Redesigning a minibinder against the toxin RelE

The binder covers one face of a helix and the neighbouring loops on RelE, an addiction module toxin from Euryarchaeota. This surface combines a hydrophobic patch with histidines and charged side chains, and the 64-residue minibinder lays a β-sheet across it. All structures and binding effects here are model predictions, so experiments might show something different.

Target sequence: MKSNNDSLTFRKVEEFEKELKKFKKKYRTLEDDLVRFEEVLKGLLPNTPPGTHRISRLGHTIKVPIYKATHFHCKCLNKGSRSGFRLIFAFLEDELGIVFIEIYHHNKKDIEDRERIFKYFKEKEFND

Starting binder: YDKFYVYDTNDFILYLFANDNGLEVFYFPDGSSPKAGRVFRDLEEALENLPEKARELVLEFLEQ

Predicted complex (target, then binder):
Amino acid sequence: MKSNNDSLTFRKVEEFEKELKKFKKKYRTLEDDLVRFEEVLKGLLPNTPPGTHRISRLGHTIKVPIYKATHFHCKCLNKGSRSGFRLIFAFLEDELGIVFIEIYHHNKKDIEDRERIFKYFKEKEFND
Amino acid sequence: YDKFYVYDTNDFILYLFANDNGLEVFYFPDGSSPKAGRVFRDLEEALENLPEKARELVLEFLEQ
Repeated sequence: MKSNNDSLTFRKVEEFEKELKKFKKKYRTLEDDLVRFEEVLKGLLPNTPPGTHRISRLGHTIKVPIYKATHFHCKCLNKGSRSGFRLIFAFLEDELGIVFIEIYHHNKKDIEDRERIFKYFKEKEFND
Repeated sequence: YDKFYVYDTNDFILYLFANDNGLEVFYFPDGSSPKAGRVFRDLEEALENLPEKARELVLEFLEQ
């Protein structure tokens, strides 16, 4: 059995953890649903699953790839890959790390929180 | 990958990915952590190691 990226690590920023906790109140399978997504990333990266695309136009200070996944399975919604959830994550290729940044539902919001991306991944500029 | 389909059954979940060059089968049996799931990248290996209902679904996916 061949396995890609068995050493891939997963982290969550604070705001993502709060969003996940809030959604889990209604979508009780989300913890397991996310773990299944993690297993898929381990198996597929650097190839991305269908519906996962690199976010463009983040500016030159964002040096790591940031992805938006639109085909996320939520078991309790029973809509296959089309749950409506969106996941934003960074792939830190050098350390084989995934950092989950944001989870939202497309019915509530269309565009990812770019200020949060900058908060965590904008490279420092020389000031002072 | 060009195709992604989810089969959610009482006994397991399958995530199936395919393109012109490859197949990946993620098998998550019910009652276990998703971390105990298995990945198959070869059709023959998948068919040899999956229960009959899951084998049928993999073949159905490939016919589409």

Each step edits the running best, which is at first the starting binder. Edited positions always belong to the binder.

1. We begin with p.Tyr15Lys, p.Pro34Lys and p.Arg38Met. Tyr15, on the second strand, hydrogen-bonds to target Arg36 and His73 and lies against Val40. Pro34, in a loop, touches target Asp32, Val35 and Arg36, while Arg38 has no steady partner. Predicted affinity worsens sharply, and the edits are dropped. The variant cannot be placed reliably on the target. Replacing a buried-looking ring with a positive charge beside target Arg36 may be costly, but the three effects cannot be separated.

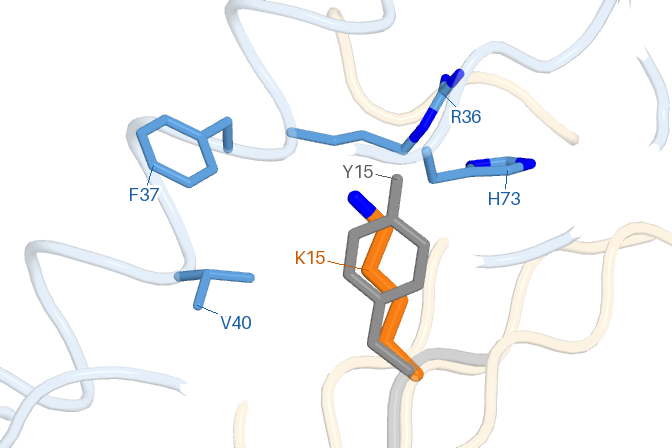
Close-up of p.Tyr15Lys laid onto the earlier pose, with the old side chain gray, the new one orange, and target Arg36, Phe37, Val40 and His73 blue. Only one of the repeated predictions is pictured each time, with dashes for its possible hydrogen bonds; a bond that most other predictions lack is treated as absent in the text.

2. Next come p.Val6Lys, p.Phe28Tyr and p.Arg41Ser. Val6, on the first strand, sits against target His73, Gly80 and Ser81. Phe28 meets target Arg36 and Glu39, and Arg41 hydrogen-bonds to the backbone of target Gly43. When these edits are applied, contact with the target should weaken greatly. No dependable binding arrangement emerges, so it is only a guess that a long, charged lysine fits poorly in the valine's niche.

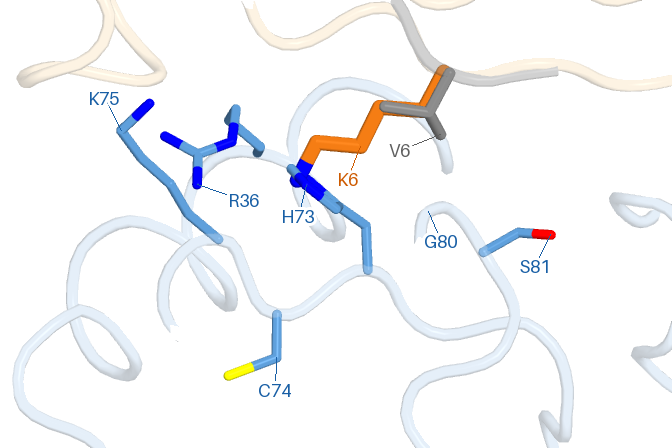
The p.Val6Lys edit laid onto the earlier pose, near target His73, Lys75, Gly80 and Ser81.

3. This step pairs p.Lys3Trp with p.Phe26Lys. Lys3 only grazes target Pro50, whereas Phe26, on the third strand, covers Glu39, Val40, Gly43 and Leu44 of the target helix. The pair leaves a much weaker predicted binder. Trp3 remains peripheral, Lys26 hardly reaches target Val40, and binder Tyr1 and Glu24 slip off target Leu44. Uncovering the hydrophobic face of the helix is the likely cost.

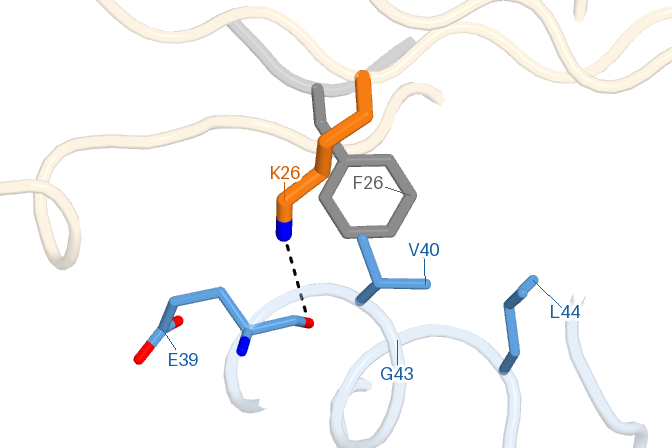
The p.Phe26Lys edit opposite target Glu39, Val40, Gly43 and Leu44.

4. The first strand takes p.Val6Ser and p.Asp8Glu. Val6 rests against target His73, Gly80 and Ser81, and Asp8 forms a salt bridge with target Lys75. The computed outcome for engagement of the target is a loss. Ser6 just brushes target His73, and Glu8 hydrogen-bonds to that histidine, leaving binder Asp30 to pair with the lysine. The rearranged polar contacts apparently do not make up for those given up.

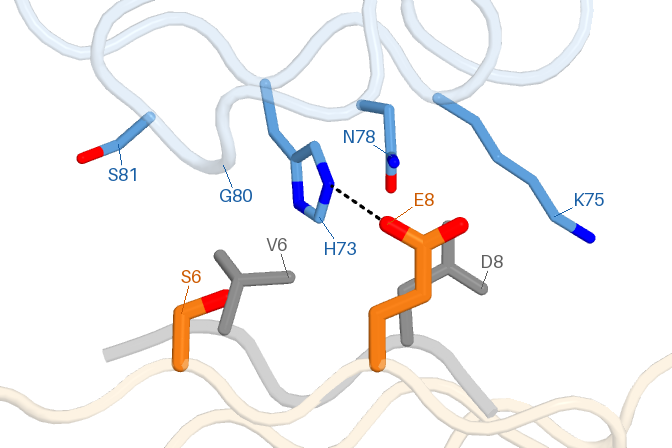
The p.Asp8Glu and p.Val6Ser edits with target His73, Lys75, Asn78, Gly80 and Ser81.

5. A single edit, p.Phe26Ile, replaces the ring that spans target Glu39, Val40, Gly43 and Leu44. In this variant, modelled binding is far weaker than in the running best. Isoleucine reaches only target Val40 and Leu44, and binder Phe17 loses its contact with that valine. Hydrophobicity alone seems insufficient here: a glycine leaves a flat stretch on a helix, which a broad ring probably covers better than a branched chain.

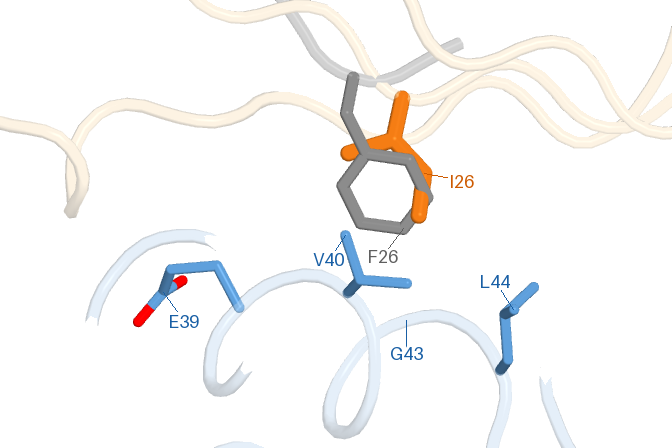
The p.Phe26Ile edit against target Glu39, Val40, Gly43 and Leu44.

6. The edit p.Gly37Pro changes a loop residue with no consistent target contact. Once it is made, binding is expected to increase relative to the running best, and the edit is carried forward. Pro37 rests against target Glu39, although binder Phe26 gives up target Leu44 and binder Pro34 gives up target Arg36. The added surface may explain the gain, and proline may also stiffen a loop that glycine leaves flexible.

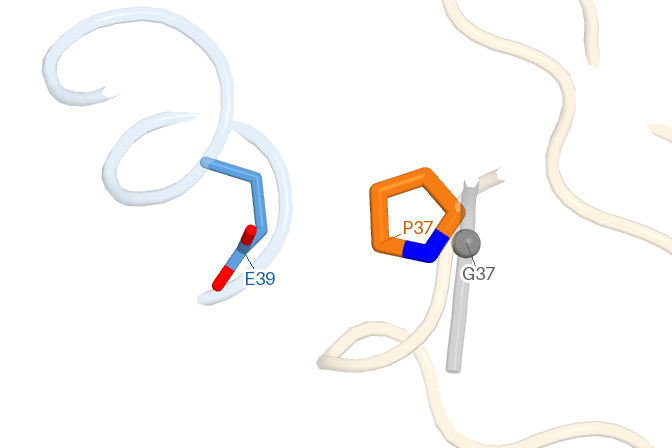
The p.Gly37Pro edit beside target Glu39.

7. Now p.Pro34Ile and p.Pro37Glu replace both prolines of this loop, the first touching target Asp32 and Val35, the second target Glu39. Predicted affinity worsens greatly. Ile34 keeps the same partners, but Glu37 only skims target Lys2, and binder Lys35 parts from target Val35. An acid near target Glu39 may be repelled, and the loop may be less well ordered without its prolines.

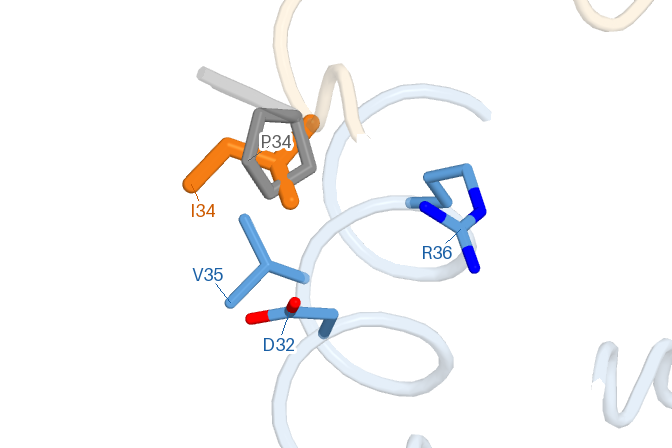
The p.Pro34Ile edit with target Asp32, Val35 and Arg36.

8. Here p.Phe26Ile comes with p.Lys35Tyr. Phe26 currently covers target Glu39, Val40 and Gly43, and Lys35 leans on target Val35. With both edits applied, contact with the target should weaken. Tyr35 keeps the valine contact, but Ile26 holds only target Val40, and binder Tyr15 loses its hydrogen bond to target Arg36. Reduced coverage of the helix is again plausible. The penalty is milder than in step 5, but the background also differs, so Tyr35 cannot be credited.

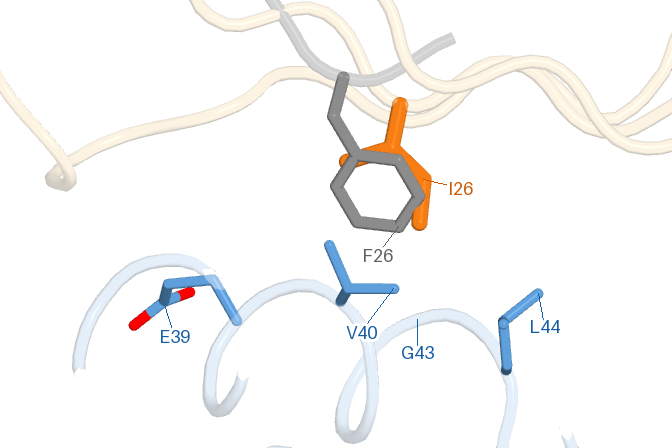
The p.Phe26Ile edit facing target Glu39, Val40, Gly43 and Leu44.

9. This step combines p.Tyr15Ser, p.Pro34Asp and p.Pro37Glu. Tyr15 links target Arg36 and His73, while the prolines meet target Asp32, Val35 and Glu39. The combination leaves a far weaker binder in the prediction. There is no trustworthy complex to inspect. Serine is probably too short to stand in for tyrosine, and both new acids would face acidic target residues.

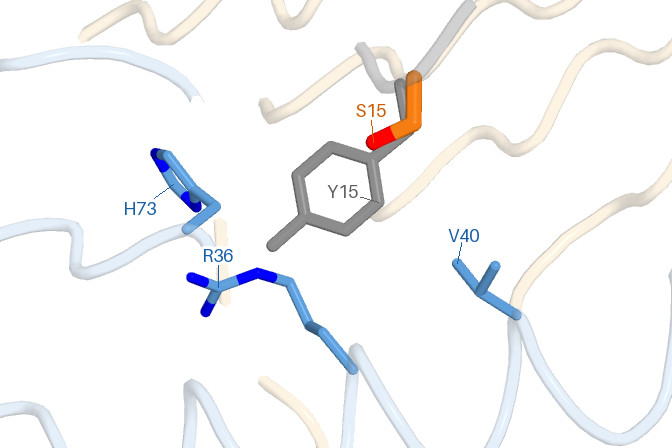
The p.Tyr15Ser edit with target Arg36, Val40 and His73.

10. The edits are p.Phe4Tyr and p.Pro34Met. Phe4, on the first strand, nestles among target Pro50, His71 and Ser81, and Pro34 touches target Asp32 and Val35. The predicted outcome for engagement is a large loss. Tyr4 keeps the same neighbours, but Met34 scarcely reaches target Asp32, and binder Val6 comes away from target Gly80 and Ser81. Either a loosened loop or a strand nudged by the new hydroxyl could be responsible.

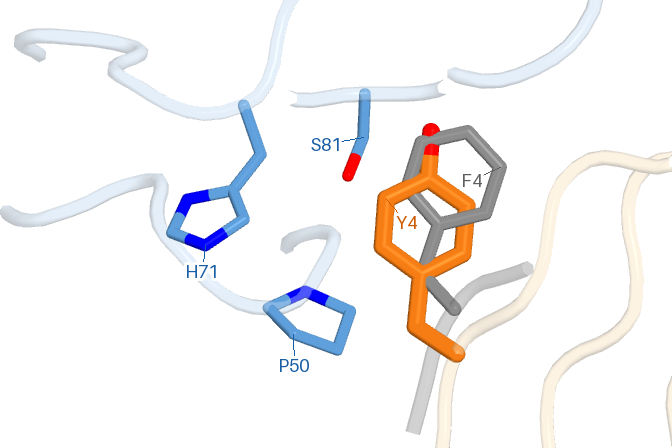
The p.Phe4Tyr edit among target Pro50, His71 and Ser81.

11. Next are p.Asp2Asn and p.Phe28Leu. Asp2 has only a glancing contact with target Pro50, while Phe28, on the third strand, lies against target Arg36. In this variant, computed binding is much weaker than in the running best. Its position on the target is too uncertain to read contacts from. Leucine may miss the flat contact that a ring offers arginine, though a contribution from Asn2 cannot be excluded.

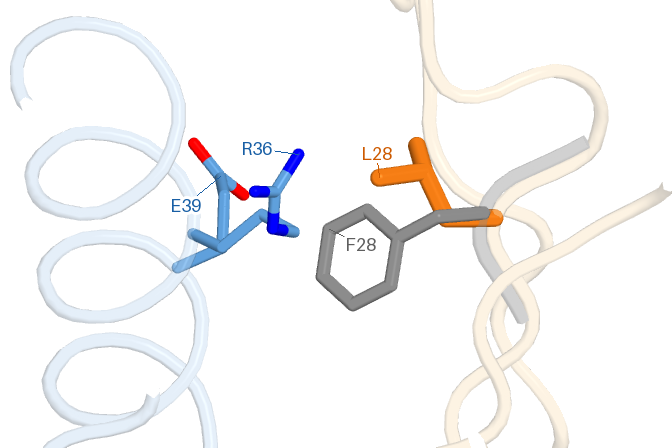
The p.Phe28Leu edit laid onto the earlier pose, beside target Arg36 and Glu39.

12. Across the sheet come p.Val6Thr, p.Phe17Ser and p.Glu24Asn. Val6 contacts target His73, Gly80 and Ser81; Phe17 covers target Val40, Leu44 and Pro50; and Glu24 forms a salt bridge with target Lys2. Once these edits are made, binding is expected to decrease relative to the running best. Thr6 retains only the histidine, Ser17 makes only faint contact, and Asn24 trades the salt bridge for target Leu44. A small polar residue at position 17 probably leaves the hydrophobic patch poorly covered, though its effect is not isolated.

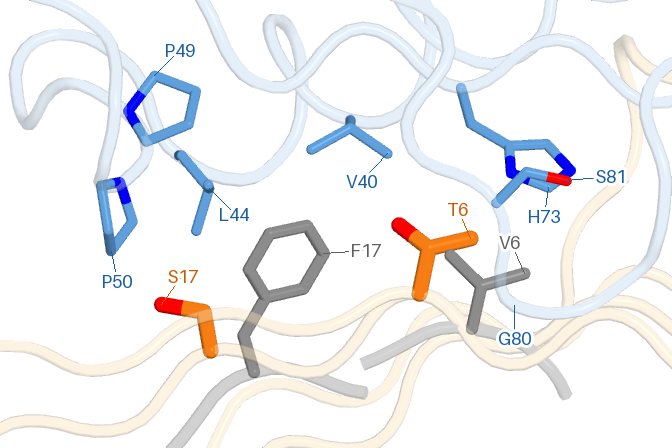
The p.Val6Thr and p.Phe17Ser edits with target Val40, Leu44, Pro49, Pro50, His73, Gly80 and Ser81.

13. The sheet now takes p.Phe4Met, p.Phe17Tyr and p.Glu24Val. Phe4 meets target Pro50, His71 and Ser81; Phe17 meets target Val40, Leu44 and Pro50; and Glu24 pairs with target Lys2. Predicted affinity improves, and all three edits are carried forward. Met4 keeps the old partners, Tyr17 extends to target Pro49, and Val24 settles against target Leu44. Binder Phe26 regains that leucine, and binder Tyr1 reaches target Asn47. Fuller coverage of the hydrophobic patch seems to outweigh the lost salt bridge, but no single edit can claim the gain.

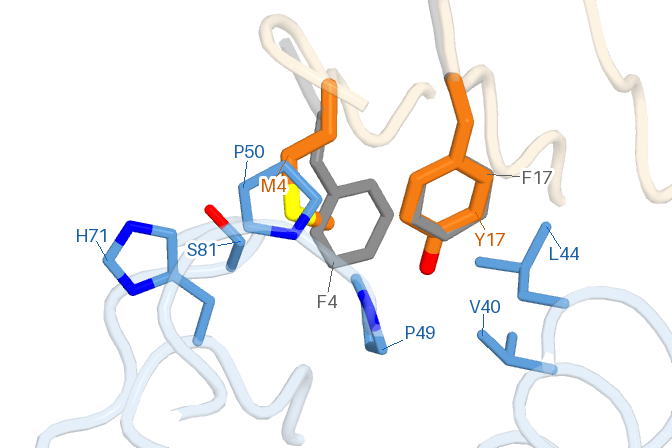
The p.Phe17Tyr and p.Phe4Met edits with target Val40, Leu44, Pro49, Pro50, His71 and Ser81.

14. On its own, p.Pro34Gln replaces the proline lying against target Asp32 and Val35. When it is applied, contact with the target should weaken. Gln34 finds no lasting partner, and binder Lys35 also lets go of target Val35. This suggests that the proline both supplies a compact contact and holds its neighbour in position.

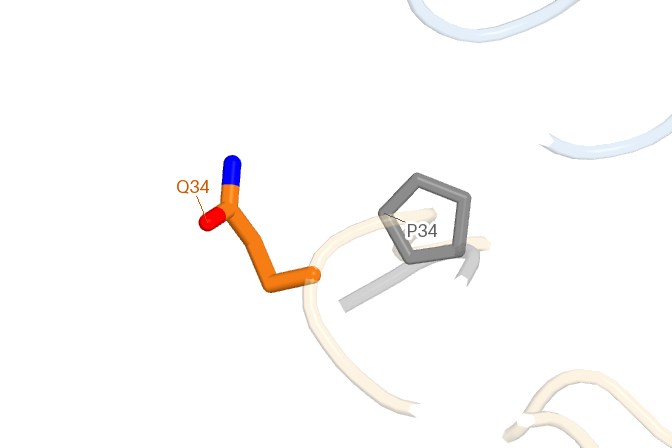
The p.Pro34Gln edit, with the old binder laid onto the new pose and no target residue close enough to draw.

15. This step brings p.Tyr1Thr, p.Tyr15Gly and p.Phe26Tyr. Tyr1 touches target Leu44, Asn47 and Pro50; Tyr15 hydrogen-bonds to target Arg36 and His73; and Phe26 covers the helix around target Gly43. The edits leave a much weaker predicted binder. Thr1 and Gly15 both lose touch with the target, while Tyr26 stays on the helix and hydrogen-bonds to the backbone of target Val40 and Gly43. Losing the rings at positions 1 and 15 probably outweighs anything those bonds offer.

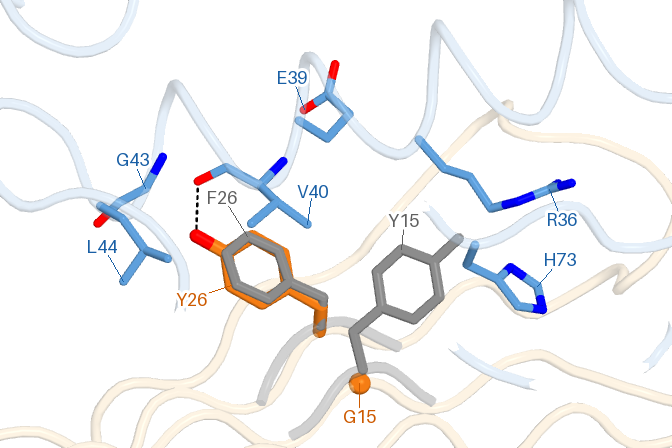
The p.Phe26Tyr and p.Tyr15Gly edits with target Arg36, Glu39, Val40, Gly43, Leu44 and His73.

16. The edits are p.Tyr1Met and p.Lys35Arg. Tyr1 lies against target Leu44, Asn47 and Pro50, and Lys35 against target Val35. The computed outcome for engagement is an improvement, and both edits are kept. Met1 holds the leucine and proline and forms a backbone-to-backbone hydrogen bond with target Thr48. Arg35 keeps the valine contact and adds a salt bridge to target Glu38, plausibly through its longer reach. Either new interaction, or both, may account for the gain.

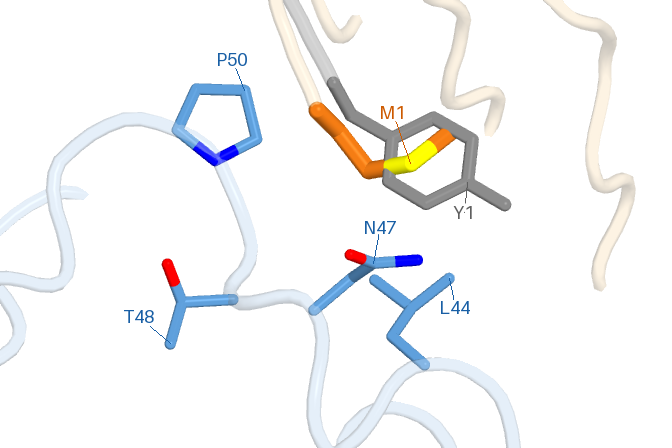
The p.Tyr1Met edit with target Leu44, Asn47, Thr48 and Pro50.

The overall best design comes from step 16 and carries p.Tyr1Met, p.Phe4Met, p.Phe17Tyr, p.Glu24Val, p.Lys35Arg and p.Gly37Pro. It is predicted to bind far better than the starting binder, with a confidently modelled interface.

Final binder: MDKMYVYDTNDFILYLYANDNGLVVFYFPDGSSPRAPRVFRDLEEALENLPEKARELVLEFLEQ

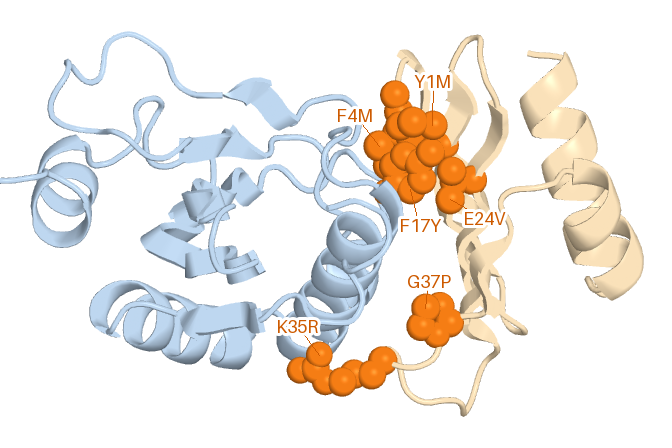
The whole final complex, with the target pale blue, the binder pale orange, and side chains that differ from the start as orange spheres.

Against RelE, the predictions favor an aromatic sheet face over the target helix. Binder Phe26 supplies a broad ring across target Val40 and Gly43, and its replacement by isoleucine alone is costly. The evidence for the other rings comes from combined edits: binder Tyr15 links target Arg36 and His73, binder Phe28 flanks that arginine, and binder Tyr17 covers the patch around target Leu44 and Pro50.

Around this core, the predictions favor nonpolar side chains at binder positions 1, 4, 6 and 24, and prolines at 34 and 37. Complementary charges sit at the rim, with binder Asp8 facing target Lys75 and binder Arg35 facing target Glu38. The changes to avoid are smaller or charged replacements for the central rings, polar residues at binder position 6, and loss of either loop proline, including swaps for acids near target Asp32 and Glu39.